Mutating a minibinder against a Desulfoluna acetyltransferase

The target is a GNAT family acetyltransferase from Desulfoluna, possibly a single domain of it: MSKVGFDTGGEELLGRVGPLWEKLKTHHAAHSVHFSEFLAGRTFVDRTADILCHGGEVRVDLAVRSGRDVGYCVCTISPSGTGEVDSLYVEEDFRGCGLGEALARRGLAWMDEKKVTRRSLSVVYGNDAALAFYRRLGFYPRNIQLDQLPASA

The starting binder has 67 residues: MRRRRDRRAELRRFKRMLRIFASVLSSDGDDREIDEAARELAEHFPGLNITEDEVAMELKRAIRERQ

Predicted complex (target, then binder):
Amino acid sequence: MSKVGFDTGGEELLGRVGPLWEKLKTHHAAHSVHFSEFLAGRTFVDRTADILCHGGEVRVDLAVRSGRDVGYCVCTISPSGTGEVDSLYVEEDFRGCGLGEALARRGLAWMDEKKVTRRSLSVVYGNDAALAFYRRLGFYPRNIQLDQLPASA
Amino acid sequence: MRRRRDRRAELRRFKRMLRIFASVLSSDGDDREIDEAARELAEHFPGLNITEDEVAMELKRAIRERQ
Repeated sequence: MSKVGFDTGGEELLGRVGPLWEKLKTHHAAHSVHFSEFLAGRTFVDRTADILCHGGEVRVDLAVRSGRDVGYCVCTISPSGTGEVDSLYVEEDFRGCGLGEALARRGLAWMDEKKVTRRSLSVVYGNDAALAFYRRLGFYPRNIQLDQLPASA
Repeated sequence: MRRRRDRRAELRRFKRMLRIFASVLSSDGDDREIDEAARELAEHFPGLNITEDEVAMELKRAIRERQ
């Protein structure tokens, strides 16, 4: 198994997250039945604005091998005290060896240190693998968000 | 009149966020992404009286400095 290290920080690491986030977005858009165009149209600039402009704390963990970023987890704590796993991605060649779980548990441990009790995340509809993954970390569906498609002219 | 302390803190936040957006934008990022970031920054700091065009210029400068 290749040796993987971790870099940890805050919002200053978002520039290194972007390239991996774009791969995650591409995957989600390719597998969405009804919202492919919406998902493909999102930008990491817009996501960065969401993360920075809502006034909370940001934690970034990057998995690094041989000077290359191969995975990440971004977590936030809102001003109201709610923790969120914002996003998580691991390069295909590094899946199946527990790296995704290690990244997520680093963010959850950070939430433990901050005494965060409410924790949430969103999973793109139909992503059963992500649901199974987060279930192992103690996350269960509570509600399903339904969006209406735009009306035809 | 706005308080000077509030304005200095707001300017520091603006500069920090501008650096982060510059790091997120690739060296080959197109003008649409730069304009999107400039719009977000300008909207978030209305008290600084800075325009989207001025923010876009500052972002381009910051991106070049990272090269």

The site is largely helical, with a nonpolar patch formed by the target's Leu14, Phe44, Val45, Ala49 and Leu52, bordered by its acidic Glu11 and Asp46. The binder lays its first helix across the patch, and its second passes the target's Asp46 and Cys53. All structures and outcomes here come from a structural model, so they are plausible predictions that no experiment has checked. Each step mutates the baseline, meaning the best binder so far.

1. Aspartate goes in place of Phe21, which rests on the target's Val45, Thr48 and Ala49, and arginine in place of Glu36, which lies by target Val45 and Asp46. The modelled interface deteriorates sharply, leaving no reliable pose. Burying a carboxylate probably costs more than any relief of repulsion near Asp46 can repay.

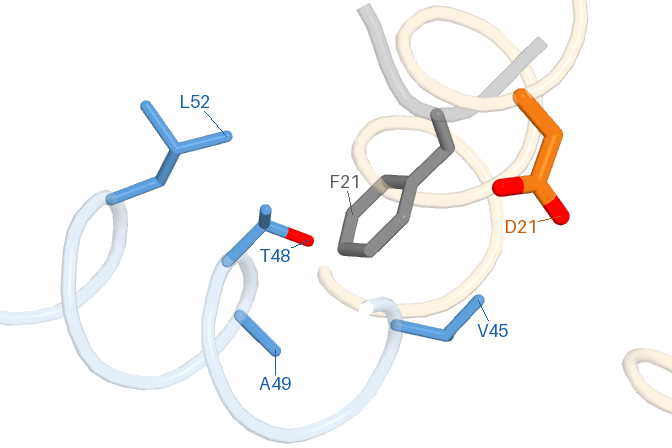
Aspartate in place of Phe21 beside target Val45, Thr48, Ala49 and Leu52, with the old side chain gray, the new one orange and target residues blue. Dashes in these pictures mark polar contacts in a single prediction; some don't hold up in repeat predictions, and the text doesn't count them.

2. This step puts valine in place of Asp28, a loop residue without a lasting contact, and glycine in place of Glu33, which grazes target Val45 from the second helix. The modelled interface improves, and both mutations enter the baseline. Val28 settles against target Gly18, while the binder's Ser27 gains a hydrogen bond to the target's Gly15 backbone and touches its Pro19. A nonpolar side chain may suit the exposed helix surface at Gly18, though Gly33 could also contribute.

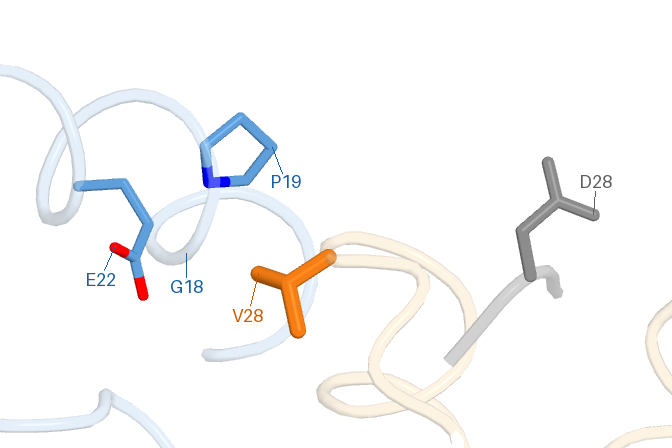
Valine in place of Asp28, with target Gly18, Pro19 and Glu22.

3. On the first helix, glutamate goes in place of Arg13, which hydrogen-bonds to the backbone of target Leu52, and arginine in place of Val24, which sits on target Leu14 and Phe44. The modelled interface deteriorates severely, and the binder's placement becomes uncertain. Either an acid near target Glu11 or a bulky cation in the nonpolar patch could be responsible.

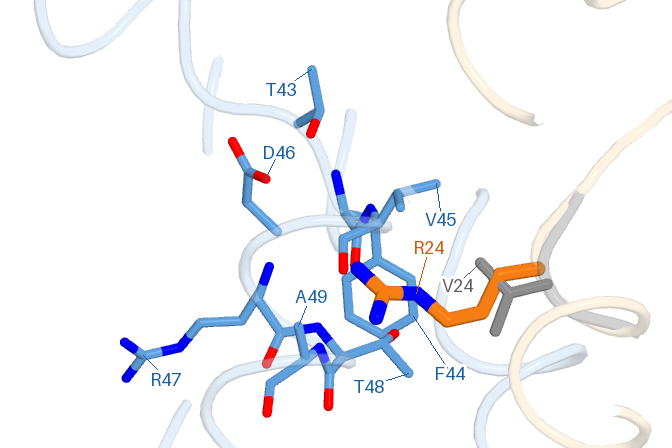
Arginine in place of Val24, with the target stretch from Thr43 to Ala49.

4. Next come tyrosine in place of Glu40, which touches target Ala49 close to the like-charged Asp46, and glutamine in place of Glu52, off the interface on the third helix. The modelled interface improves, making this the baseline. Tyr40 lies against Asp46 and Ala49 and hydrogen-bonds to the aspartate, while Gln52 stays uninvolved. Exchanging repulsion for a hydrogen bond is the likeliest explanation.

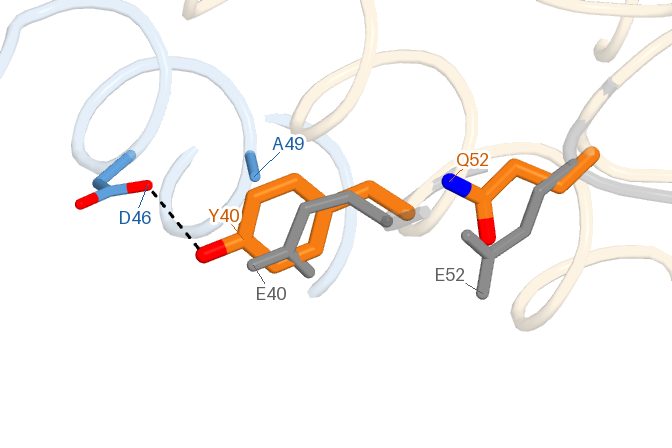
Tyrosine in place of Glu40 and glutamine in place of Glu52, with target Asp46 and Ala49.

5. Tyrosine goes in place of Phe21, which covers target Val45, Thr48, Ala49 and Leu52, and glutamate in place of Tyr40, the partner of target Asp46. Here the modelled interface deteriorates. Tyr21 keeps the same neighbours, but Glu40 again sets acid beside acid, and the binder's Arg13 and Arg16 lose polar contacts. The restored repulsion probably matters, although the ring's added hydroxyl may too.

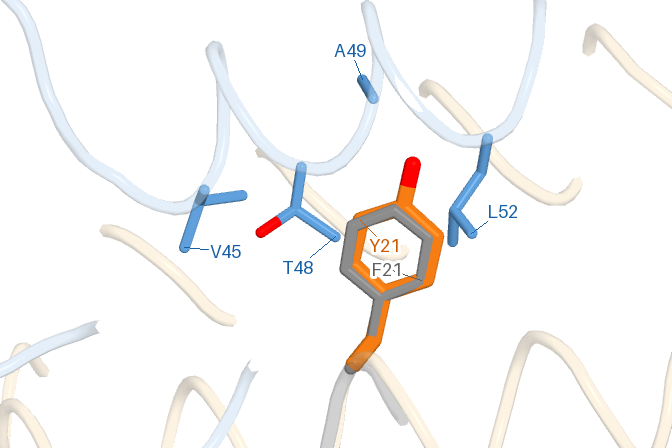
Tyrosine in place of Phe21, with target Val45, Thr48, Ala49 and Leu52.

6. The mutations are histidine in place of Arg16, salt-bridged to target Glu11 and Glu12, and tyrosine in place of Ile20, tucked among those acids and target Leu14 and Leu52. The modelled interface deteriorates greatly, with no dependable binding geometry. Tyrosine may be too large here, and a mostly neutral histidine is a poor substitute for arginine's charge.

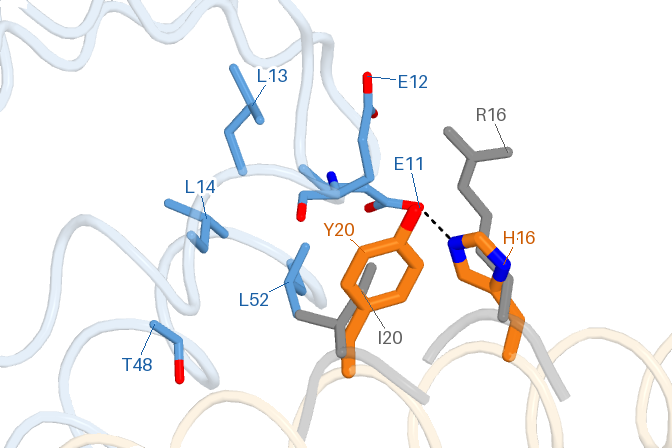
Tyrosine in place of Ile20 and histidine in place of Arg16, near target Glu11, Glu12, Leu14 and Leu52.

7. Alanine in place of Val28, which touches target Gly18, accompanies glutamine in place of His44, which touches target Cys53. The modelled interface deteriorates. Gln44 still meets Cys53, but Ala28 falls short of Gly18, and the binder's Arg13 and Arg16 lose polar contacts. This suggests that valine's extra reach is useful.

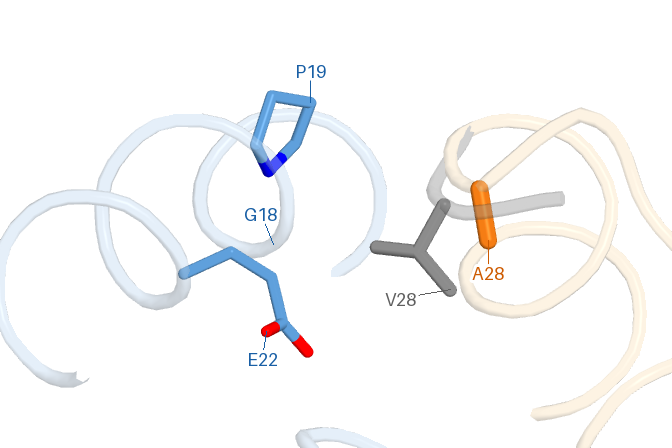
Alanine in place of Val28, with target Gly18, Pro19 and Glu22.

8. Glutamine goes in place of Ser27, which contacts the target's Gly15 backbone and Pro19, and alanine in place of Glu36, near target Asp46. With this pair the modelled interface improves, and both join the baseline. Gln27 gives up the hydrogen bond but lies along Gly15 and Pro19, and Ala36 only brushes target Val45. Broader packing, less repulsion from Asp46, or both may account for the gain.

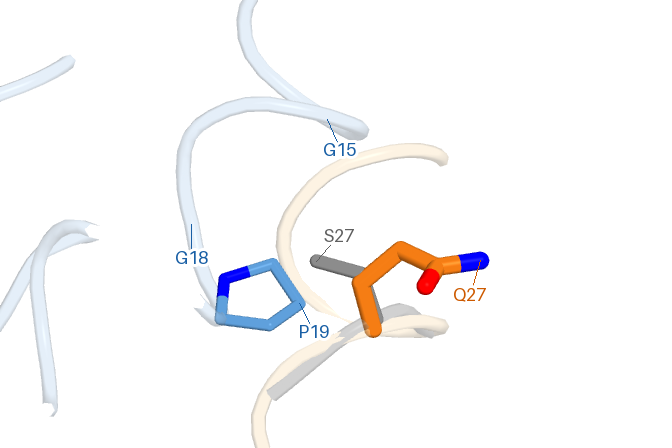
Glutamine in place of Ser27, with target Gly15, Gly18 and Pro19.

9. This step tries leucine in place of Phe14, which has no persistent target partner, and glutamate in place of Met17, which leans on target Leu52. The modelled interface deteriorates. Glu17 still reaches Leu52, but the binder's Arg13 loses its contacts and Tyr40 trades its hydrogen bond to target Asp46 for one to the Cys53 backbone. A charge probably suits the leucine surface less than methionine does.

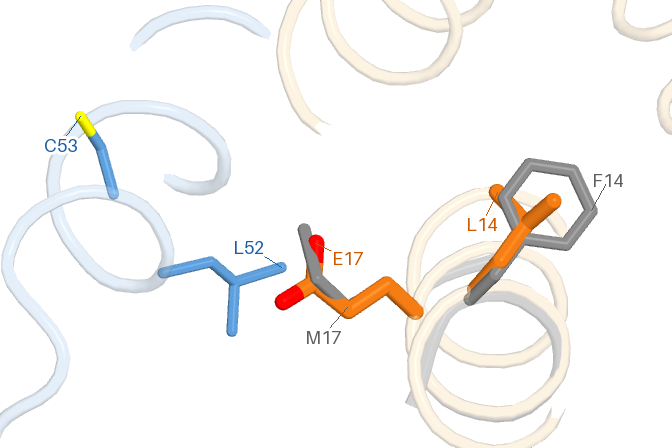
Glutamate in place of Met17 and leucine in place of Phe14, with target Leu52 and Cys53.

10. Glutamate goes in place of Asp31 in the loop, and glutamine in place of Glu54 on the third helix, neither in steady contact with the target. The modelled interface is essentially unchanged, and the baseline stands. The new side chains also stay clear, which presumably explains the indifference.

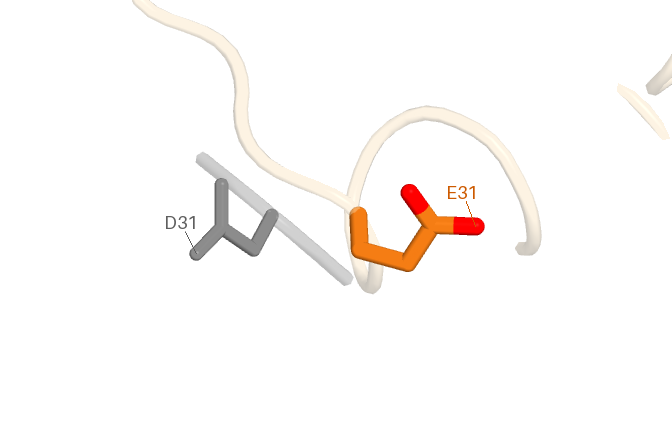
Glutamate in place of Asp31, with no target residue near enough to draw.

11. Aspartate in place of Phe21, on the nonpolar patch, now comes with glutamate in place of Asp30, which skims target Thr43 and Val45. The modelled interface deteriorates drastically, and no convincing pose remains. Since step 1 shares Asp21 and this result, suspicion falls on replacing the ring with a charge.

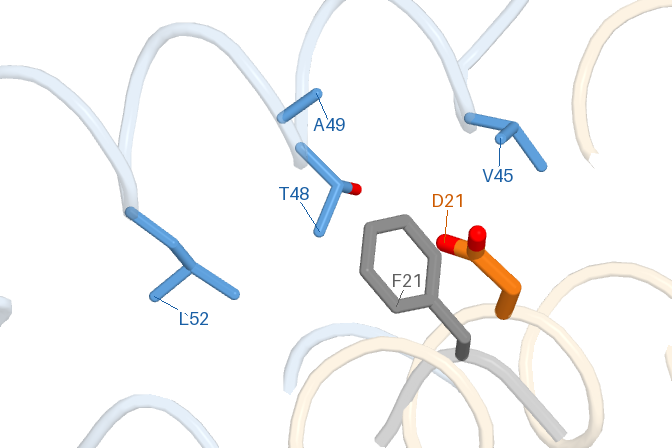
Aspartate in place of Phe21, with target Val45, Thr48, Ala49 and Leu52.

12. Histidine goes in place of Met17 and proline in place of Ile20, both neighbours of target Leu52. The modelled interface deteriorates sharply. His17 adds a hydrogen bond to the Leu52 backbone, but Pro20 misses target Glu12 and Leu14, and the binder's Arg13 disengages. Proline probably both underfills the site and distorts the helix.

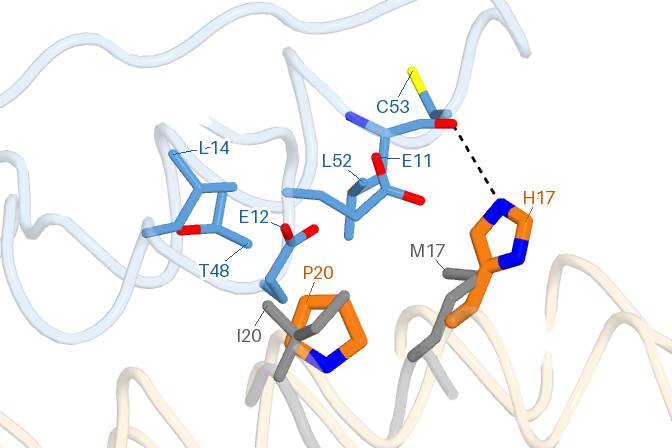
Proline in place of Ile20 and histidine in place of Met17, near target Glu11, Leu14 and Leu52.

13. Next are histidine in place of Arg13 and asparagine in place of Arg16, where both arginines form salt bridges with target Glu11. The modelled interface deteriorates. His13 finds no stable partner, while Asn16 hydrogen-bonds to Glu11. This acidic edge appears to reward length and positive charge.

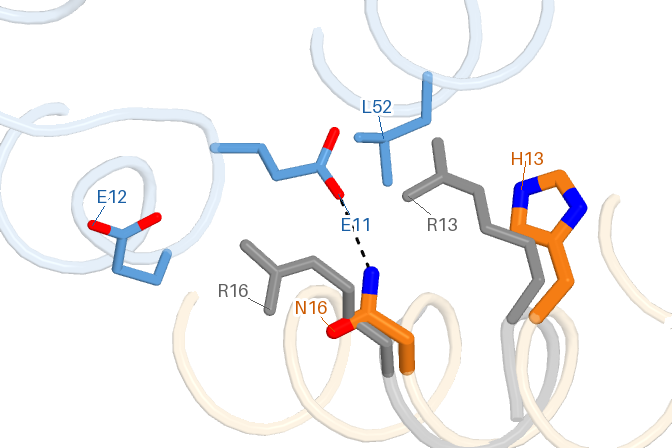
Asparagine in place of Arg16 and histidine in place of Arg13, with target Glu11, Glu12 and Leu52.

14. Isoleucine goes in place of Phe21, which spans target Val45 to Leu52, and glutamate in place of Tyr40, bonded to target Asp46. The modelled interface deteriorates with this combination. Ile21 lets go of target Val45 and Thr48, and Glu40 hydrogen-bonds to target His54 but approaches its acidic Asp50. Reduced coverage and repulsion may both count.

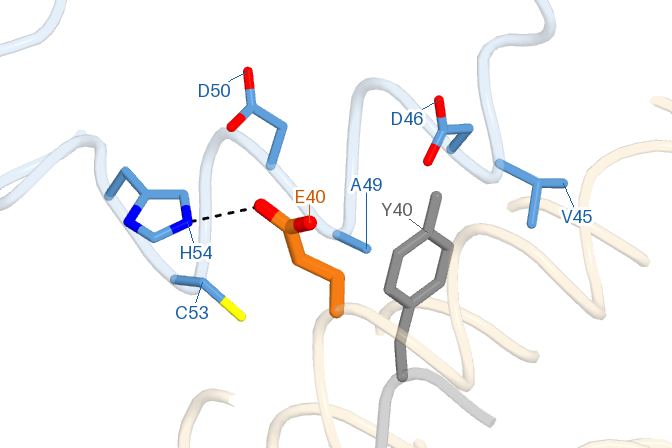
Glutamate in place of Tyr40, near target Asp46, Ala49, Asp50 and His54.

15. Leucine is tried both in place of Val24, on target Leu14 and Phe44, and in place of Asp30, lightly against target Thr43 and Val45. The modelled interface deteriorates severely, with no trustworthy pose. Crowding at position 24 is plausible, though there are no contacts to confirm it.

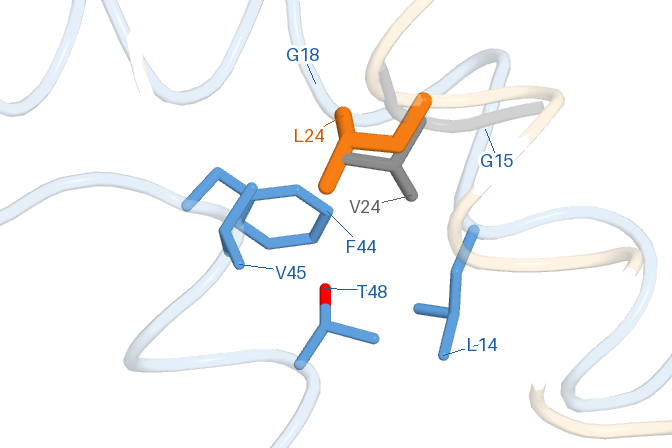
Leucine in place of Val24, near target Leu14, Phe44 and Val45.

16. Glutamine goes in place of Arg13, which links target Glu11 and Leu52, and glycine in place of Phe21 on the nonpolar patch. The modelled interface deteriorates greatly, and the binder cannot be placed with confidence. Glycine removes the ring's packing and tends to loosen helices, probably compounding the lost charge.

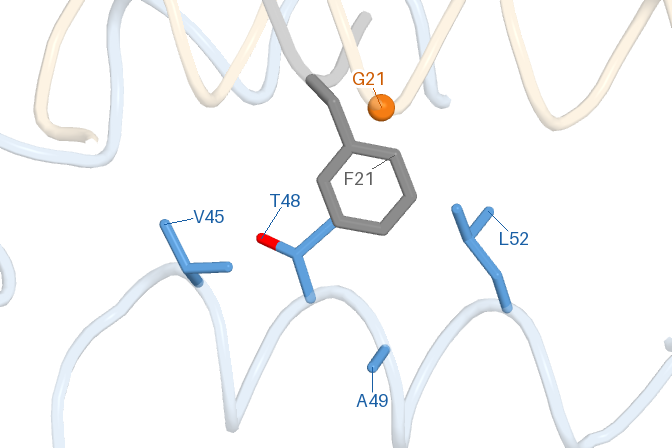
Glycine in place of Phe21, with target Val45, Thr48, Ala49 and Leu52.

17. This step has glycine in place of Arg13, the partner of target Glu11 and Leu52, and valine in place of Ala37, which grazes target Val45. The modelled interface deteriorates steeply. Gly13 holds nothing and Val37 gains nothing, while the binder's Tyr40 leaves target Asp46 and its His44 leaves target Cys53. Beyond the missing arginine, the second helix may have shifted.

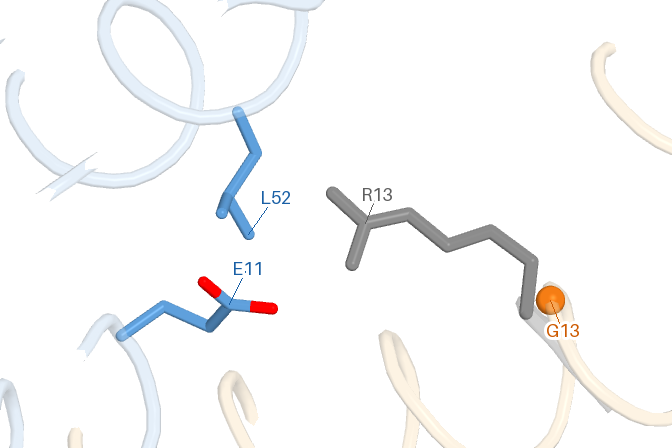
Glycine in place of Arg13, with target Glu11 and Leu52.

18. Asparagine goes in place of Arg16, paired with target Glu11, and leucine in place of Val24, on target Leu14 and Phe44. The modelled interface deteriorates sharply. Asn16 hydrogen-bonds to Glu11 and Leu24 meets target Phe44 and Val45, but neither it nor the binder's Ile20 now touches Leu14. Together with step 15, this suggests that leucine fits position 24 poorly.

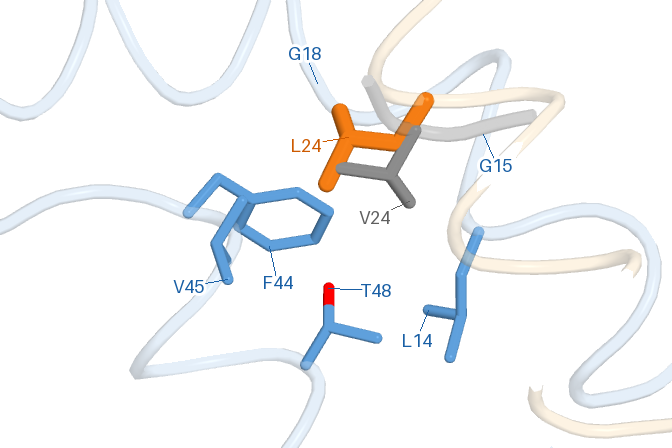
Leucine in place of Val24, near target Leu14, Phe44 and Val45.

19. Leucine in place of Ile20, which contacts target Glu11, Glu12, Leu14 and Leu52, comes with isoleucine in place of Leu25, on target Val45. The modelled interface deteriorates greatly. Ile25 keeps its contact, but Leu20 loses Glu12 and Leu14, and the binder's Arg13 loses its salt bridge. Both mutations exchange isomers, so shape is the likely issue.

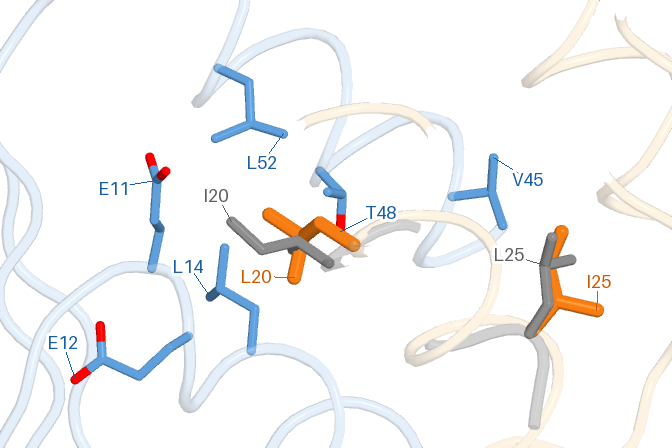
Leucine in place of Ile20 and isoleucine in place of Leu25, near target Glu11, Leu14, Val45 and Leu52.

The best design is the baseline from step 8: MRRRRDRRAELRRFKRMLRIFASVLSQVGDDRGIDAAARYLAEHFPGLNITQDEVAMELKRAIRERQ

It carries Gln27, Val28, Gly33, Ala36, Tyr40 and Gln52, and its interface is confidently predicted and much improved over the start.

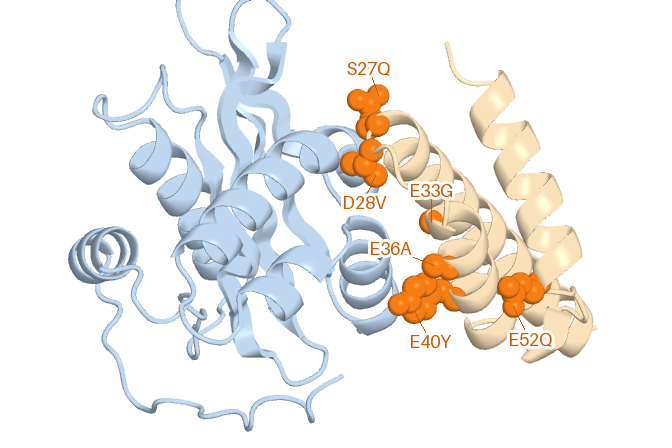
The final complex, with the target pale blue, the binder pale orange and side chains that differ from the start as orange spheres.

The predictions favor a closely fitted nonpolar face on the binder's first helix: methionine at 17, β-branched isoleucine at 20, phenylalanine at 21, compact valine at 24 and leucine at 25. Around it, they favor arginines at 13 and 16 for target Glu11, and Gln27 and Val28 over the target's Gly15, Gly18 and Pro19. Facing target Asp46, they prefer a neutral residue at 36 and a hydrogen-bonding tyrosine at 40. They argue against charges on the nonpolar patch, acids near Asp46, glycine or proline within the first helix, and even modest changes of shape at 20 and 24. Because the mutations come in pairs, each preference for a single position remains an inference.